The target is an ASCH domain-containing protein from Archaea.

Target sequence: MKWEMGLQEEYIELIKAGKKKIEGRLYDEKRRQIKPGDIIIFEGGKLKVKVKGIRVYSSFKEMLEKEGIENVLPGVKSIEEGVKVYRQFYDEEREKKYGVVAIEIEPIE

Starting nanobody sequence: QLQLVESGGGLVQAGGSMRLSCAASRNVIGYTVGWHRQAPGKQRELVAKIFLDSTDYADSVKGRFTISRDNTKNTVYLQMNSLKVEDTAVYYCAATGYMTETPYWGQGTQVTVSS

This is the structural model for those sequences.
């Protein structure tokens, strides 16, 4: 299955460099359908990745702690700052309602 | 909706210094924030950008300009030293978020370098 998603160029480059290994998102209806072996296409083809694993958490804080913030948001200095990145797009109510997914990814050459 | 407001522009003598500020209406942690400039009759060009602790500069300003950020104030700065007449332009702040493809732009601030 192929999925399209948005991601800013700097994080795409971190995936290509092997520094960002996990993509964190709200575990909404679309993300609940993603399975290991699926393909994610970022930014209309700037990067294709294979889904290697799916792990679900109750919060972005828990996800960043368990997955390691360096694997999810390389260069972000603290869990608190990392949560603020996601809070720009997902409020606490939605986080509690849907949960959070860590999508383990690998670039496809 | 993110709003960006530039300040600090004005008239300065060649060889002088000036600091521009880009104040964001909310936190920009994880955003790529950049300064662009447009001289009369020219296309807008990237001058400097900052993403977390990573910075990048146009060759024409390397060693003279420094971009920095203060996340507690939601503000990004451009320190401009050793200014030249060719640095005269309107300077714009732009920010691109984690999932946002289209940048947010400020209204710009004029920098005029006189000889």
């Amino acid at each position: 299955m192929k999925w399209e998603m948005g991601l800013q160029e700097e994080y795409i480059e971190l995936i290509k460099a092997g520094k960002k290994k996990i993509e964190g998102r709200l575990y909404d209806e679309k993300r609940r359908q993603i399975k290991p072996g699926d393909i994610i296409i970022f930014e209309g083809g700037k990067l294709k990745v294979k889904v290697k694993g799916i792990r679900v958490y109750s919060s972005f804080k828990e996800m960043l702690e368990k997955e390691g913030i360096e694997n999810v948001l390389p260069g972000v200095k603290s869990i608190e700052e990392g949560v603020k990145v996601y809070r720009q797009f997902y409020d606490e109510e939605r986080e509690k309602k849907y949960g959070v997914v860590a999508i383990e990814i690998e670039p496809i050459e | 909706q993110l709003q960006l407001v530039e300040s600090g522009g004005g008239l300065v003598q060649a060889g002088g210094s000036m600091r521009l500020s880009c104040a964001a209406s909310r936190n920009v942690i994880g955003y790529t924030v950049g300064w662009h400039r447009q001289a009369p009759g020219k296309q807008r060009e990237l001058v400097a950008k900052i993403f977390l602790d990573s910075t990048d500069y146009a060759d024409s300003v390397k060693g003279r300009f420094t971009i920095s950020r203060d996340n507690t104030k939601n503000t990004v700065y451009l320190q401009m030293n050793s200014l030249k007449v060719e640095d005269t332009a309107v300077y714009y702040c732009a920010a691109t978020g984690y999932m946002t493809e289209t940048p947010y732009w400020g209204q710009g601030t004029q920098v005029t370098v006189s000889s």

All structures and binding effects here are model predictions, and experiments might show something different.

## Candidate 1

Q: What follows from editing Y to T at position 98, in the binder's CDR3?

A: Computed binding goes down, so the start remains the running best. Y98 lies against target L7, Y11, E23, L73, V85 and F89 and hydrogen-bonds to K20 and E23. Threonine keeps the backbone bonds to target Q8 but packs only against Y11 and F89, probably underfilling a largely hydrophobic pocket.

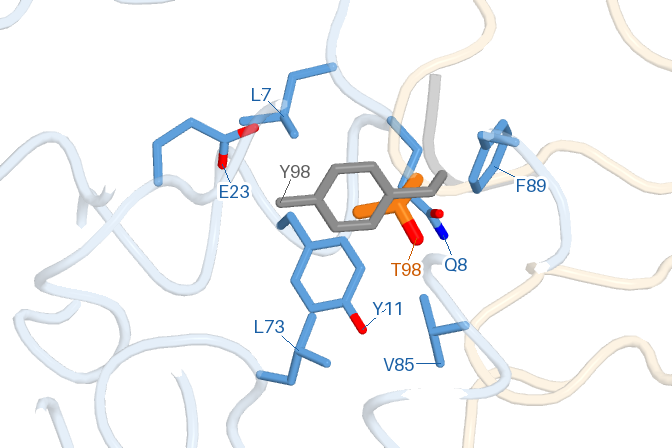
Y to T at position 98, with the old side chain gray, the new one orange and target residues, including Y11, E23 and F89, blue. Only one of the repeated predictions is pictured each time, with dashes for its possible hydrogen bonds; the text counts only contacts that most of the models share.

## Candidate 2

Q: How does the binder fare with Y to F at position 98 and M to D at position 99?

A: Predicted affinity decreases sharply, and the pair is dropped. No reliable pose emerges. Phenylalanine lacks tyrosine's hydroxyl, while aspartate puts a charge where M99 rests against target R25, F89 and Y90. Either edit could be responsible.

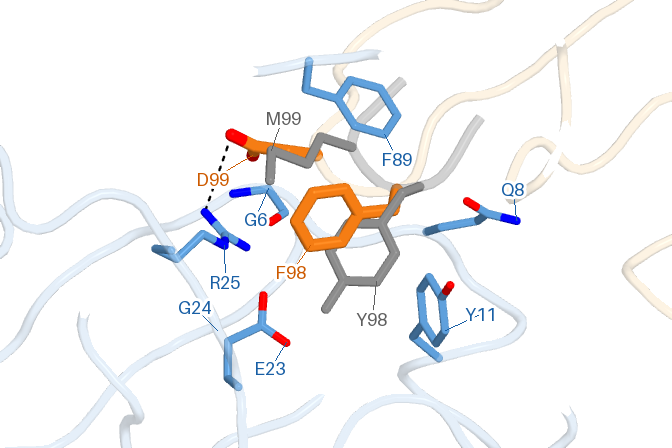
Y to F at position 98 and M to D at position 99, with target E23, R25 and F89.

## Candidate 3

Q: What about T to Y at position 32 in CDR1, with F to H at position 51 in CDR2?

A: This is a far poorer predicted binder and is set aside. T32 hydrogen-bonds to target Q8 and E10, and F51 covers target E10, Y11 and L14. The new pose is uncertain, so crowding by tyrosine and poorer packing by histidine are only guesses.

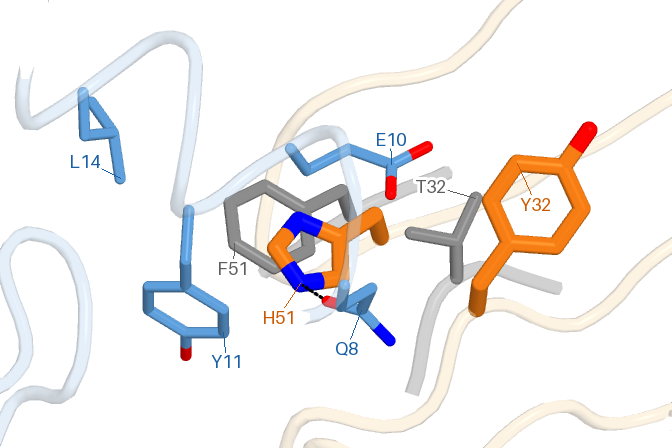
T to Y at position 32 and F to H at position 51, with target Q8, E10, Y11 and L14.

## Candidate 4

Q: What happens with I to G at position 29 and T to V at position 96?

A: The pair is predicted to be harmless but brings no gain, so the running best stands. Glycine gives up I29's packing against target E81 and K84 and its backbone bond to Q88. Position 96 only grazes target Q8 either way. New packing of binder Y31 against target F89 may offset the losses.

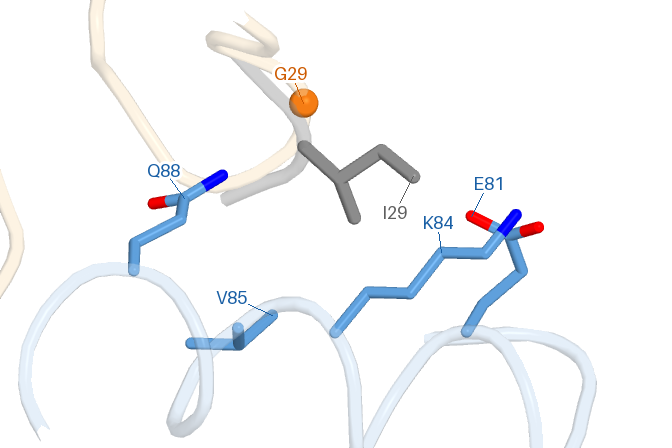
I to G at position 29, with target E81, K84 and Q88.

## Candidate 5

Q: What does L to G at position 52 do?

A: It is expected to hurt and is not kept. L52 rests on the target loop at G75 and V76, whereas the glycine variant cannot be placed with confidence. Removing the side chain may cost that contact and loosen CDR2.

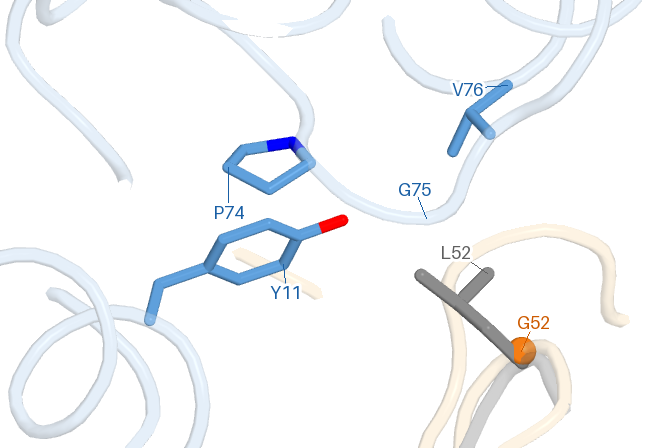
L to G at position 52, with target P74, G75 and V76.

## Candidate 6

Q: How do K to F at position 49 and G to H at position 97 work together?

A: Computed binding goes down steeply, and neither edit stays. Phenylalanine cannot replace K49's salt bridge to target E10, and histidine adds bulk where G97 brushes target Q8. Without a dependable pose, the cause remains open.

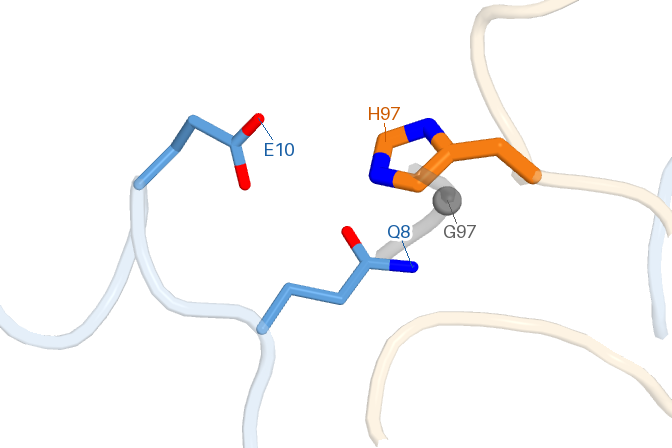
G to H at position 97, with target Q8 and E10.

## Candidate 7

Q: What comes of G to P at position 97?

A: Predicted affinity increases, making this the running best. Where glycine skims target Q8, proline packs against target F89 and may also stiffen CDR3. Binder G30 gains a backbone bond to Q8 as Y98 loses one, and binder E101 gains a salt bridge to target K46.

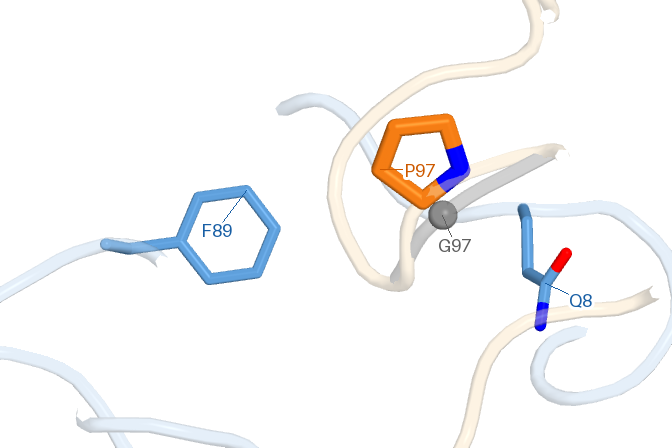
G to P at position 97, with target Q8 and F89.

## Candidate 8

Q: What is the effect of F to R at position 51?

A: It is predicted to be harmful, so F51 stays. Arginine adds a salt bridge to target E10 and a hydrogen bond to the P74 backbone but loses contact with L14. Those polar links apparently do not compensate for an aromatic ring on this partly hydrophobic patch.

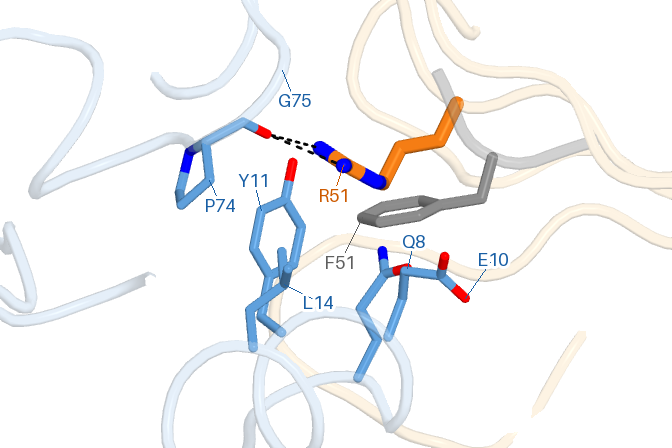
F to R at position 51, with target E10, Y11, L14 and P74.

## Candidate 9

Q: What about L to N at position 52 with E to S at position 101?

A: Computed binding goes up, and both edits carry forward. N52 keeps leucine's contact with target G75, gives up V76 and hydrogen-bonds to the P74 backbone. S101 loses the salt bridge to target K46 but replaces a close approach of like charges with a hydrogen bond to target E43. Either edit could supply the gain.

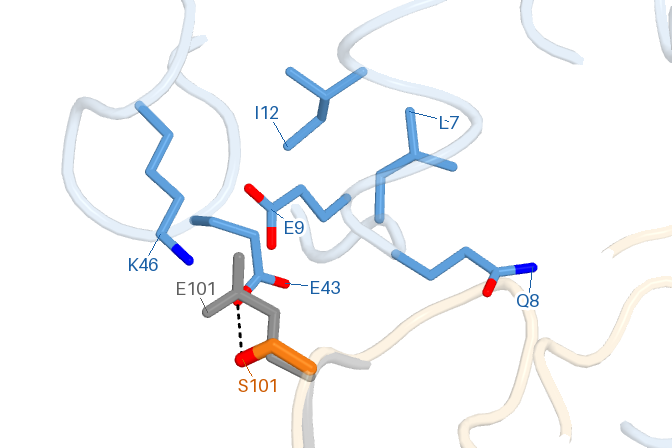
E to S at position 101, with target E43 and K46.

## Candidate 10

Q: How does the binder respond to R to G at position 26 and Y to N at position 98?

A: It becomes a much poorer predicted binder, and the pair is discarded. R26 has only a glancing contact with target Q88, while Y98 fills the pocket around target L73, V85 and F89. The small, polar asparagine is the likelier cause, though no trustworthy pose supports that inference.

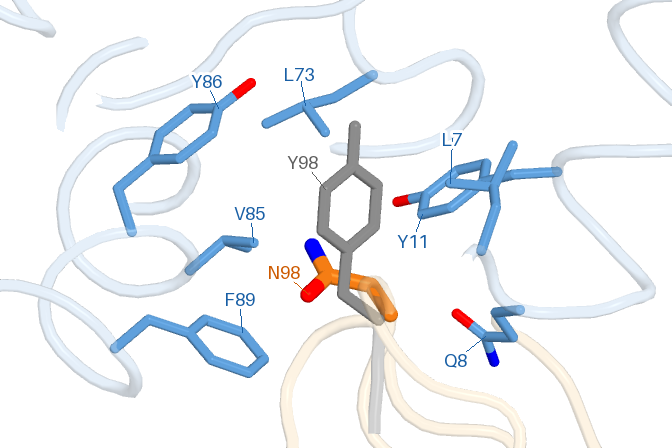
Y to N at position 98, with target Y11, L73, V85 and F89.

## Candidate 11

Q: What follows from Y to D at position 31 and P to G at position 97?

A: Together they are expected to help, giving a new running best. D31 hydrogen-bonds to target Q88 where tyrosine simply packed, while G97 retains only faint contact with target F89. Binder N27 also gains a bond to the target K84 backbone, and the G30 backbone gains one to target Y11, suggesting that CDR1 sits better.

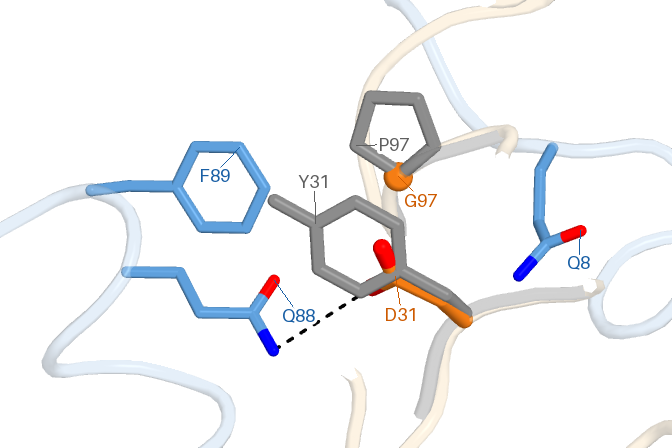
Y to D at position 31 and P to G at position 97, with target Q8, Q88 and F89.

## Candidate 12

Q: What does T to V at position 32 do?

A: Predicted affinity decreases, so T32 is retained. Valine has a similar shape and still touches target E10, but loses the side-chain hydrogen bond to target Q8. Threonine's hydroxyl therefore seems to matter.

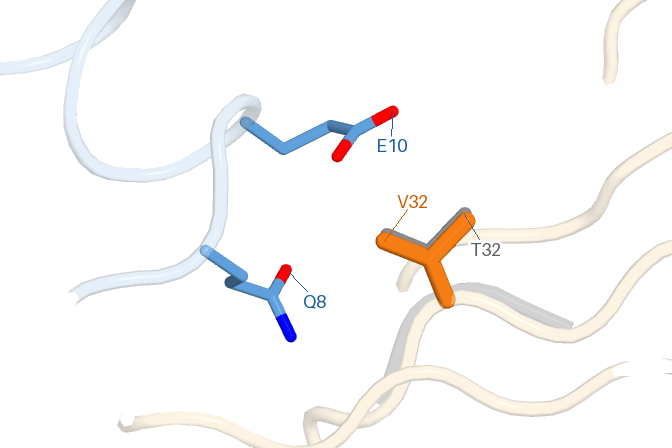
T to V at position 32, with target Q8 and E10.

## Candidate 13

Q: How does I to S at position 29 fare?

A: Computed binding goes down sharply, and I29 stays. Serine trades packing along target E81, K84 and V85 for a hydrogen bond to E81, and binder N27 switches from target K84 and Q88 to E81. Since glycine is tolerated in candidate 4, this rearrangement may matter more than lost bulk.

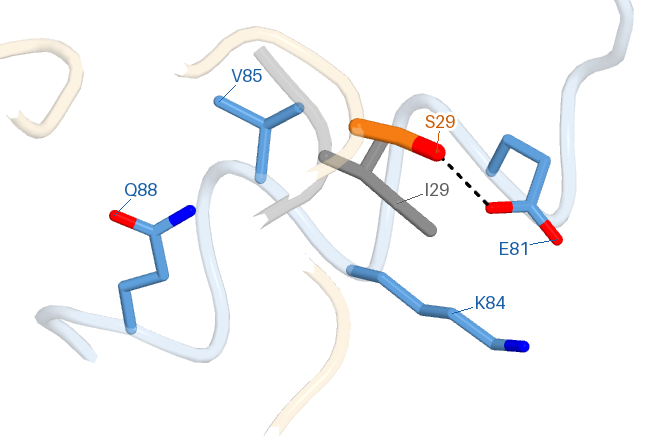
I to S at position 29, with target E81, K84, V85 and Q88.

## Candidate 14

Q: What happens with D to H at position 31?

A: The edit is predicted to be very harmful and is dropped. Histidine still hydrogen-bonds to target Q88, but binder R26 loses its hold on Q88 and binder N27 its bond to the target K84 backbone. The ring may unsettle its CDR1 neighbours.

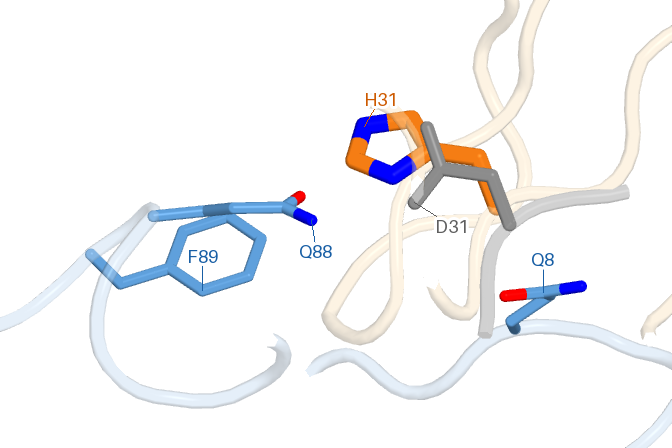
D to H at position 31, with target Q8, Q88 and F89.

## Candidate 15

Q: What comes of T to R at position 32 with D to L at position 53?

A: The result is a poorer predicted binder, leaving the running best unchanged. R32 gains a salt bridge to target E10 but now bonds to Q8 through backbone. L53 touches target K77 without aspartate's salt bridge. The two effects cannot be separated.

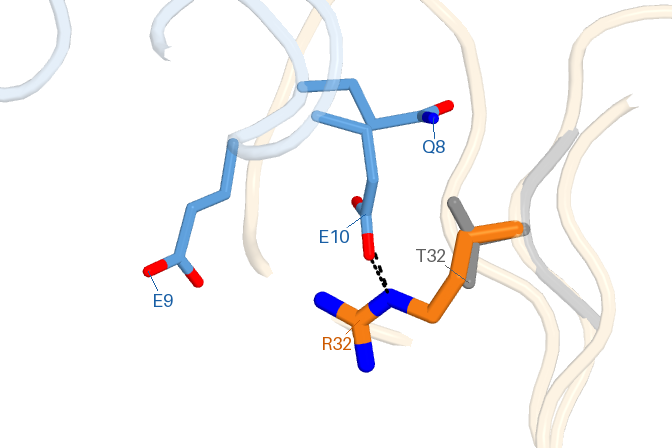
T to R at position 32, with target Q8, E9 and E10.

## Candidate 16

Q: With D31 present, what does G to P at position 97 do?

A: Predicted affinity increases, and proline rejoins the running best, turning a faint touch on target F89 into packing. This design differs from candidate 9 only by D31 and ranks above it, which credits aspartate with the gain in candidate 11.

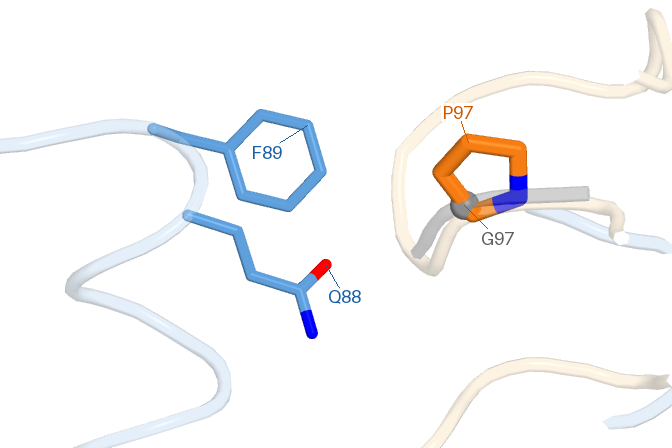
G to P at position 97, with target Q88 and F89.

## Candidate 17

Q: What about D to T at position 56 with S to E at position 101?

A: Computed binding is about level, and neither edit is adopted. Position 56 makes no lasting target contact either way. E101 swaps the hydrogen bond to target E43 for likely repulsion, perhaps balanced by its salt bridge to target K46. This hints that N52 drives the gain in candidate 9.

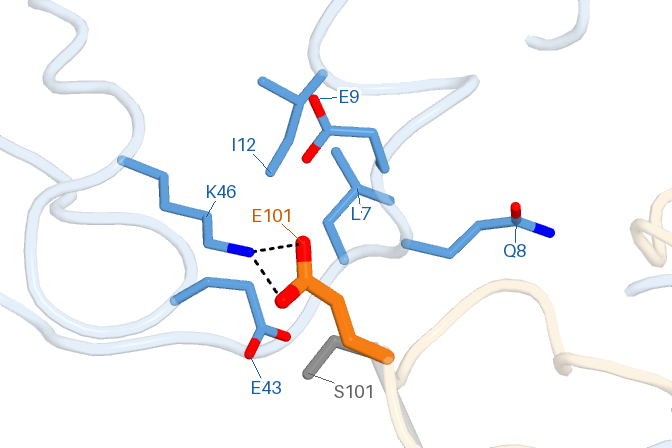
S to E at position 101, with target E43 and K46.

## Candidate 18

Q: What is the effect of Y to M at position 98?

A: It is predicted to be helpful and enters the running best. Methionine loses tyrosine's contacts with target L7, K20 and E23, but keeps the Q8 backbone bond and the packing against Y11, L73, V85 and F89. Both M98 and M99 now reach target Y86. A flexible hydrophobic chain may fit this pocket better than a rigid ring.

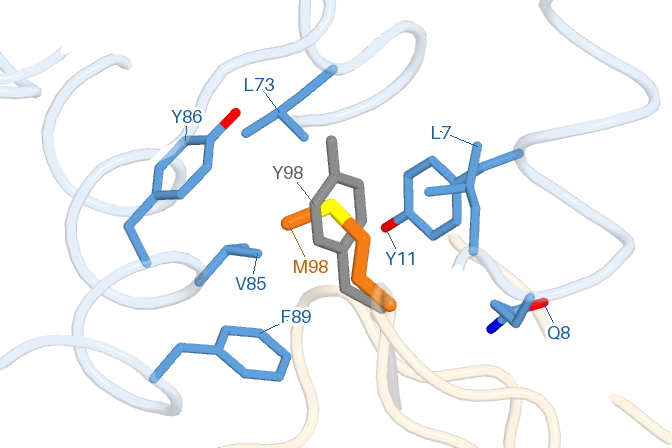
Y to M at position 98, with target Y11, L73, V85, Y86 and F89.

## Candidate 19

Q: How does D to L at position 31 fare?

A: It is expected to hurt, so D31 remains. Leucine lies against target Q88 without aspartate's hydrogen bond, and binder R26 again loses Q88. Aspartate's negative charge may help position that arginine, which would also fit the histidine result.

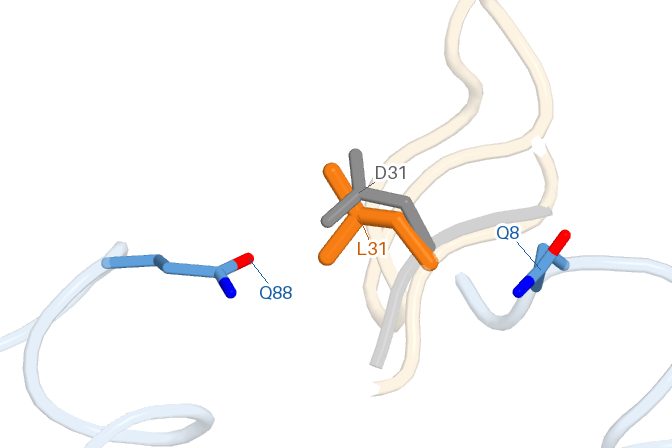
D to L at position 31, with target Q8 and Q88.

## What the predictions favor

Candidate 18 is the overall best, a far better predicted binder than the start, and carries the new residues D31, N52, P97, M98 and S101.

Final sequence: QLQLVESGGGLVQAGGSMRLSCAASRNVIGDTVGWHRQAPGKQRELVAKIFNDSTDYADSVKGRFTISRDNTKNTVYLQMNSLKVEDTAVYYCAATPMMTSTPYWGQGTQVTVSS

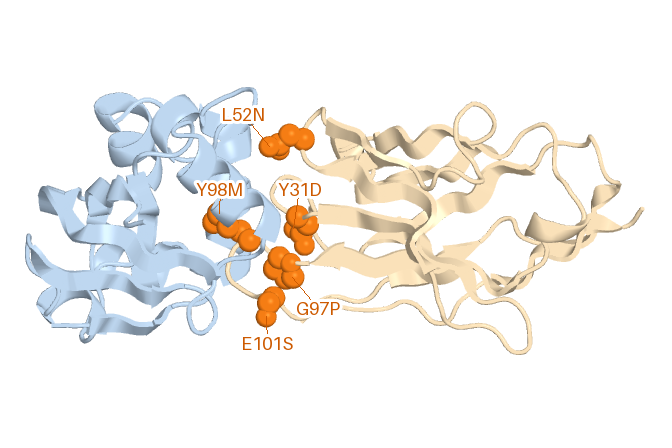
The final complex, with the target pale blue, the binder pale orange and side chains that differ from the start as orange spheres.

In CDR3, the predictions favor a long hydrophobic side chain at position 98, reaching among target Y11, L73, V85, Y86 and F89, flanked by proline at 97 and the retained methionine at 99. In CDR1, they favor aspartate at 31 beside target Q88, isoleucine at 29 along the same helix and threonine at 32 for target Q8. In CDR2, they favor phenylalanine at 51 and probably asparagine at 52. The salt bridges from binder K49 and D53 to target E10 and K77 look worth keeping, though neither is tested alone.

The predictions argue against small polar residues at binder position 98, serine at 29, histidine or leucine at 31, valine at 32, arginine at 51 and glycine at 52.